Researcher: The binder covers a largely helical surface, with aromatic and aliphatic side chains bordered by polar ones, on a heme biosynthesis enzyme from Cytophagales.

Target: MANLNRISQLLDYINEDPDDPFNFYALAIEYQQQDKNRAKEYFELLLERFPLYLPTYFHAAVCFIEWQEFAKAGQIYKKGITLAQQQGNQHAERELRNAYLNFQLEYED

Starting binder: DDDDDDDDDDEDDVLALFPELAFELRETYREHGVSLEEFERAIWMLYFQVEYAGITKRKLRILFQIIVDQIKNR

Co-folded model of the target and the binder:
Amino acid sequence: MANLNRISQLLDYINEDPDDPFNFYALAIEYQQQDKNRAKEYFELLLERFPLYLPTYFHAAVCFIEWQEFAKAGQIYKKGITLAQQQGNQHAERELRNAYLNFQLEYED
Amino acid sequence: DDDDDDDDDDEDDVLALFPELAFELRETYREHGVSLEEFERAIWMLYFQVEYAGITKRKLRILFQIIVDQIKNR
Repeated sequence: MANLNRISQLLDYINEDPDDPFNFYALAIEYQQQDKNRAKEYFELLLERFPLYLPTYFHAAVCFIEWQEFAKAGQIYKKGITLAQQQGNQHAERELRNAYLNFQLEYED
Repeated sequence: DDDDDDDDDDEDDVLALFPELAFELRETYREHGVSLEEFERAIWMLYFQVEYAGITKRKLRILFQIIVDQIKNR
């Protein structure tokens, strides 16, 4: 069950710093097991409004896999890999590629 | 006393905190029968923040507690 006190605190943090993607990310994770529609809304907000926030791409893809939206998860992984390449972040790229490979082995070919 | 002390945060302090949180996550995994796959995903969620976001200790603890609570309440 989502922690209502922590959600209220995170919403207050958003009011104080609306440009910090972490607070939206934490809310998406808070909701992911209890209210997937809200979690999905926060992940979509992150992808649209904070497209350079690389942590989103790893975890949102995991959530969409759990929700059996496999085409969407694959698209998110591919976008995350491209972003990590553009940022020159070899560690993020390798980890996203490993996650994408595991996804392909289990849910695609 | 409820104040955070992130004025002295640096990369080494966050890097020192991560192993402590990973250990606590492993204990939670063991106590609640969480799958190895779920444990590995939780570790990567924290590690991504530490490696890429310049996350503060306070935010890392927030994310950690969210993950732990979801394991304990599943």

Modeller: Binder helices 2 and 3 make most of the contacts. All structures and outcomes here are computed, not measured in any assay.

Researcher: In the first trial, is the binder weaker or stronger with M to F at position 45 and F to W at position 48?

Modeller: Weaker, by prediction. On helix 2, M45 rests against target I29 and H59, whereas F45 loses I29 and only grazes Y25 and H59. W48 adds target L54 and P55 to F58 and A92. The larger side chains may fit poorly together.

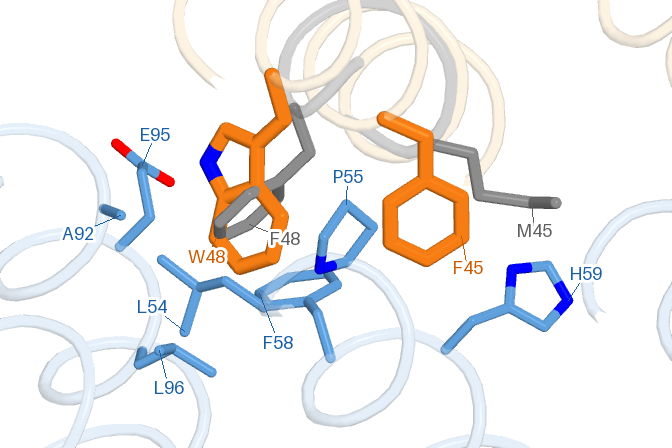
F48W and M45F near target P55, F58 and H59, with old side chains gray, new ones orange and target residues blue. Dashes in these pictures mark polar contacts in a single prediction; some don't hold up in repeat predictions, and the text doesn't count them.

Researcher: Could Q to V at position 65 and Q to D at position 70 tighten the hold?

Modeller: No, the predicted hold is looser. On helix 3, Q70 hydrogen-bonds to target Q32 and the backbone of I29 and E30. The shorter aspartate loses those bonds, a plausible cause. Position 65 skims target R6 either way.

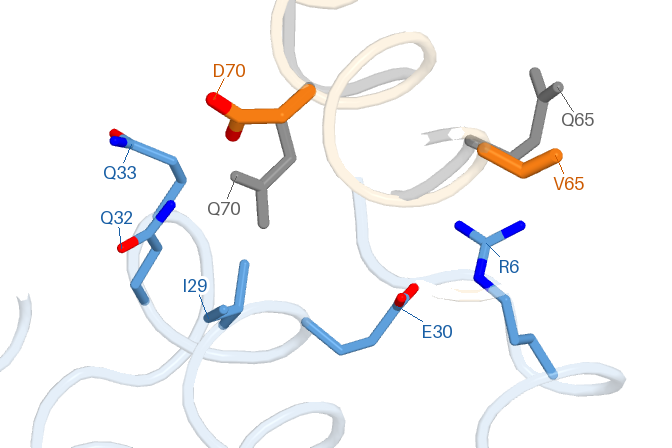
Q70D and Q65V near target R6, E30 and Q32.

Researcher: Is Q to V at position 49 with Q to Y at position 70 better, worse or the same as the running best?

Modeller: Worse, in the model. V49, on helix 2, gains packing against target F22 and Y25 but cannot keep glutamine's hydrogen bond to Y53. Y70 trades its predecessor's bonds for one to target Q33. Either loss could matter.

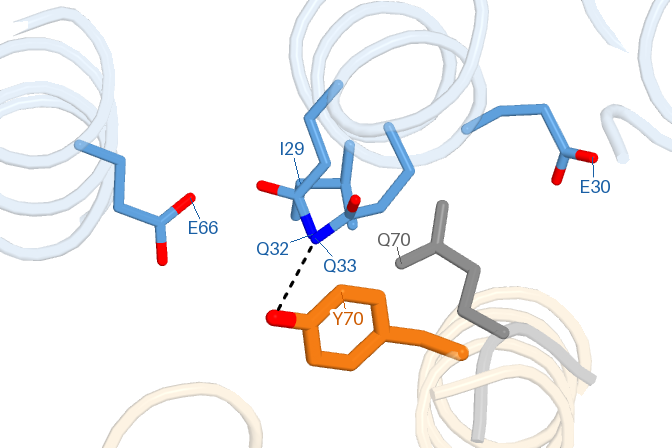
Q70Y near target Q32 and Q33.

Researcher: Does L to F at position 63 with Q to V at position 65 improve binding?

Modeller: No, predicted binding worsens. F63, on helix 3, keeps target F22 and Y25 and adds I29, while V65 still skims R6. Binder I62 slips from target F22 to Y13, so the ring may disturb neighbouring packing.

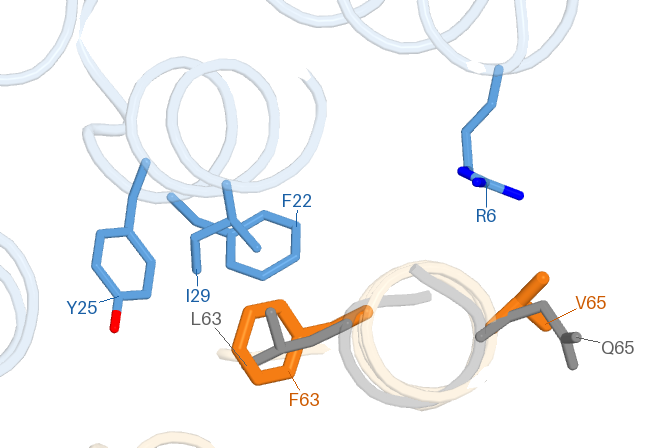
L63F and Q65V near target R6, F22, Y25 and I29.

Researcher: What do Y to N at position 47 and Y to Q at position 52 do?

Modeller: They weaken predicted binding. Both lie on helix 2, where position 47 has no steady contact either way. Y52 lies against target N89, H91 and A92, while Q52 meets Y53 and P55 instead. That patch may need the broad ring.

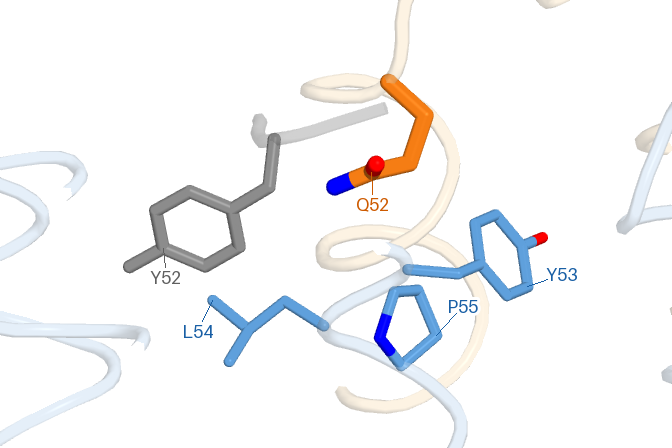
Y52Q near target Y53, L54 and P55, with the old binder laid onto the new pose.

Researcher: Weaker or stronger with F to Y at position 48 and Q to Y at position 49?

Modeller: Predicted weaker. Y48 leaves target F58 and A92 for L54 and P55. Y49 keeps the bond to target Y53 and adds packing on F22 and Y25. Two adjacent tyrosines may be too bulky here.

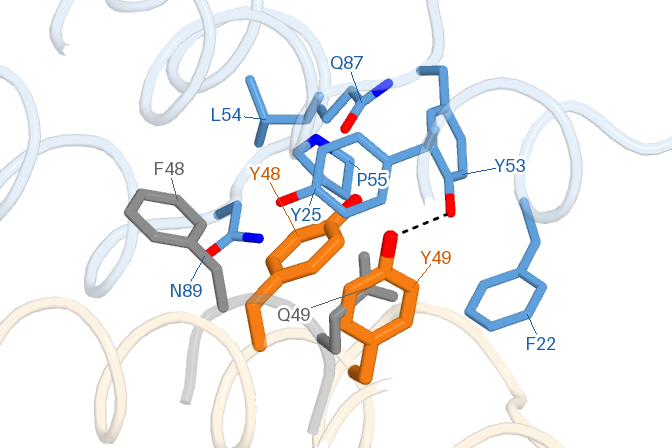
Q49Y and F48Y near target Y25, Y53 and P55.

Researcher: Could I to F at position 55 and I to L at position 66 tighten the hold?

Modeller: No, the modelled hold is far looser. In the binder's loop, F55 loses isoleucine's contact with target F22. On helix 3, L66 keeps target R6, A26 and I29 and adds E30. Isoleucine's shape may matter at either site, though these contacts hardly explain so large a drop.

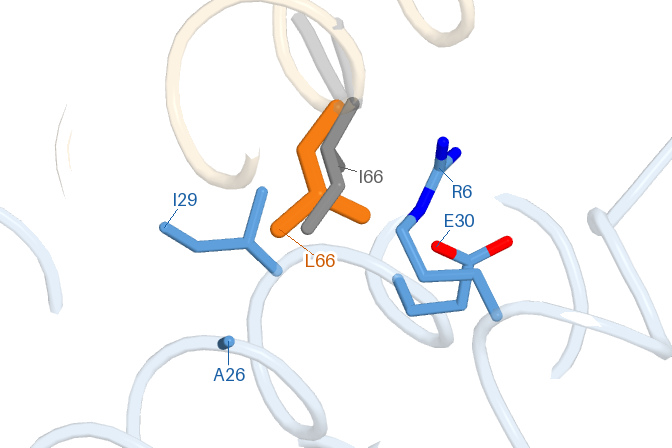
I66L near target R6, A26, I29 and E30.

Researcher: How does R to Y at position 41 with I to G at position 66 compare with the running best?

Modeller: Far worse, by prediction. R41, on helix 2, had touched target V62, but the variant has no reliable pose from which to read contacts. Glycine removes the side chain covering target A26 and I29 and tends to destabilize helices, which may contribute.

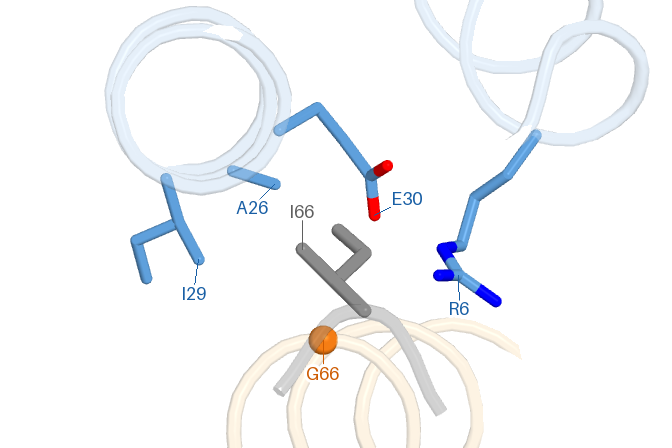
I66G near target R6, A26 and I29.

Researcher: Does A to W at position 53 with Q to E at position 70 improve binding?

Modeller: No, computed binding is far worse. In the loop, A53 only brushes target Y53, while W53 presses against L52, Y53 and P55. E70 keeps the bond to target Q32 but loses those to the backbone, perhaps because a carboxylate lacks glutamine's donor group.

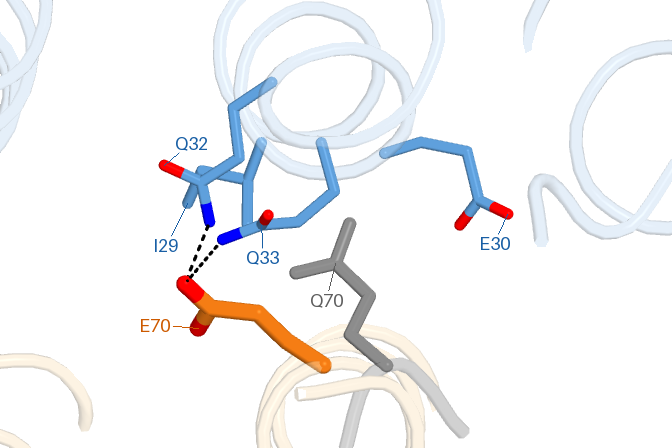
Q70E near target I29, E30 and Q32.

Researcher: What do I to H at position 62 and I to Y at position 66 do?

Modeller: They greatly weaken predicted binding, and the pose is too uncertain to interpret. These helix 3 isoleucines had covered target F22, A26 and I29, a greasy stretch that may not suit rings bearing polar groups.

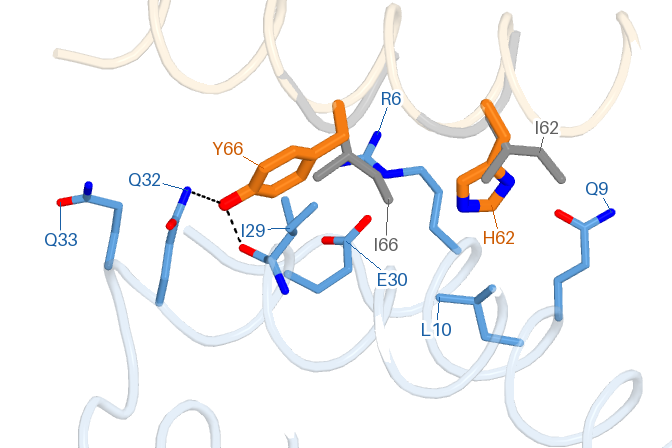
I66Y and I62H near target R6, L10 and I29.

Researcher: Weaker or stronger with W to M at position 44 and K to Q at position 59?

Modeller: Stronger, by prediction, so this becomes the running best. On helix 2, the slimmer M44 retains target F58 and E95. On helix 3, Q59 replaces a salt bridge to target D20 with a hydrogen bond and still touches F22. Binder Y52 gains target L54, perhaps reflecting easier seating, but neither mutation can be credited alone.

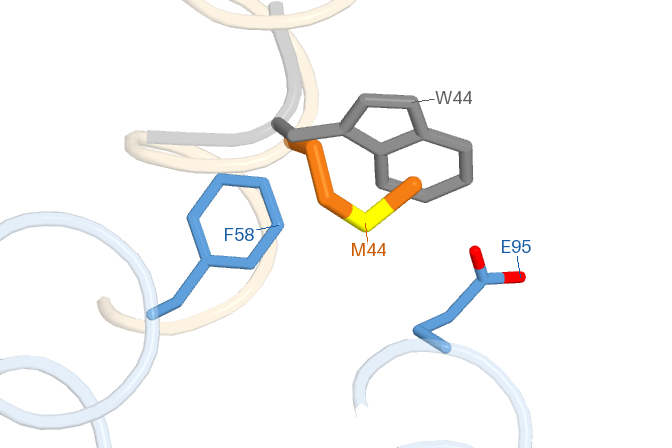
W44M near target F58 and E95.

Researcher: Could F to Q at position 48 and A to G at position 53 tighten that hold?

Modeller: Yes, the predicted hold is tighter, and both carry forward. In the running best, F48 spreads from target L54 and P55 across to L96, whereas Q48 touches only F58. G53 eases off target Y53 and P55, and binder M44 loses its contacts. Binder Y52, however, gains target P55, F58 and a hydrogen bond to E95. The smaller residues seem to make room for it.

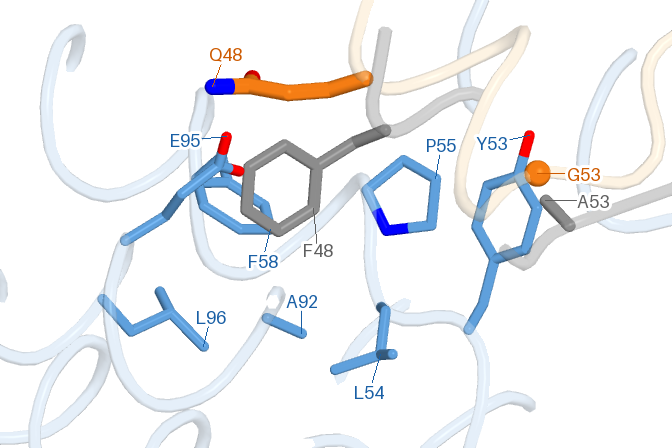
F48Q and A53G near target Y53, P55, F58 and E95.

Researcher: Is E to K at position 37 with M to L at position 45 better, worse or the same?

Modeller: About the same in the model, so neither is kept. Position 37, on helix 2, has no steady contact with either charge. L45 loses target Y25 but keeps I29 and H59, suggesting that another aliphatic side chain can serve.

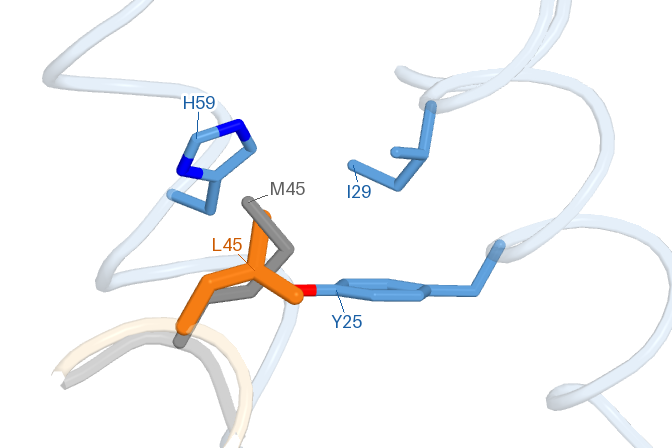
M45L near target Y25, I29 and H59.

Researcher: Does D to S at position 13 with Q to D at position 65 improve binding?

Modeller: No, it is predicted to be worse. Position 13, on helix 1, makes no steady contact either way, and D65, like glutamine, only grazes target R6. The contacts don't explain the loss.

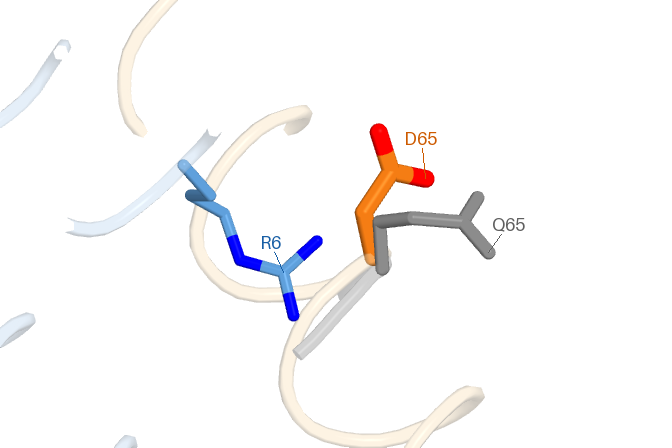
Q65D near target R6.

Researcher: What do R to A at position 30 and E to Q at position 38 do?

Modeller: Nothing notable; predicted binding holds steady, and the running best stands. These positions, on helices 1 and 2, have no lasting target contact before or after, so their charges probably matter little.

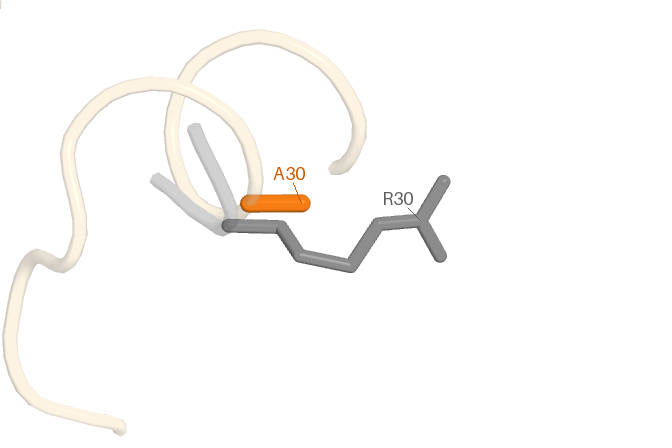
R30A, with no target residue close enough to draw.

Researcher: Weaker or stronger with D to L at position 6 and E to K at position 37?

Modeller: Neither, by prediction, so both are dropped. Position 6 is in a loop, and like position 37 it forms no steady target contact with either side chain.

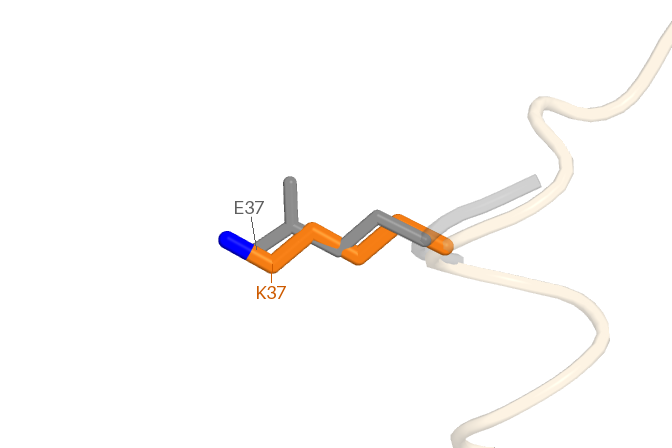
E37K, with no target residue near enough to show.

Researcher: Which design is best overall?

Modeller: The one combining W to M at position 44, F to Q at position 48, A to G at position 53 and K to Q at position 59. Its modelled interface is confident, and its predicted binding is far better than at the start.

Final binder: DDDDDDDDDDEDDVLALFPELAFELRETYREHGVSLEEFERAIMMLYQQVEYGGITKRQLRILFQIIVDQIKNR

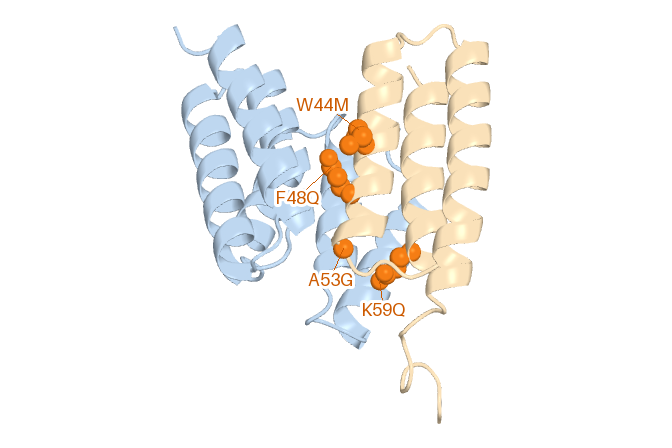
The final complex, with the target pale blue, the binder pale orange and the side chains that differ from the start as orange spheres.

Researcher: What does this target want from a binder?

Modeller: The predictions favor aliphatic side chains over the target's F22, Y25, A26 and I29 patch: binder I55, I62, L63 and I66, with M or L at 45. They favor glutamines at binder 49 and 70 for hydrogen bonds, and retain D69's salt bridge to target R6. Binder Y52 spans target P55, F58, A92 and E95, apparently helped by smaller residues at 44, 48 and 53, while neutral Q59 suffices beside target D20.

The predictions disfavor larger rings at binder 45, 48, 53 and 63, and every replacement tried for Q65, I66 or Q70, even where it adds contacts. Since mutations came in pairs, each single-position preference remains an inference.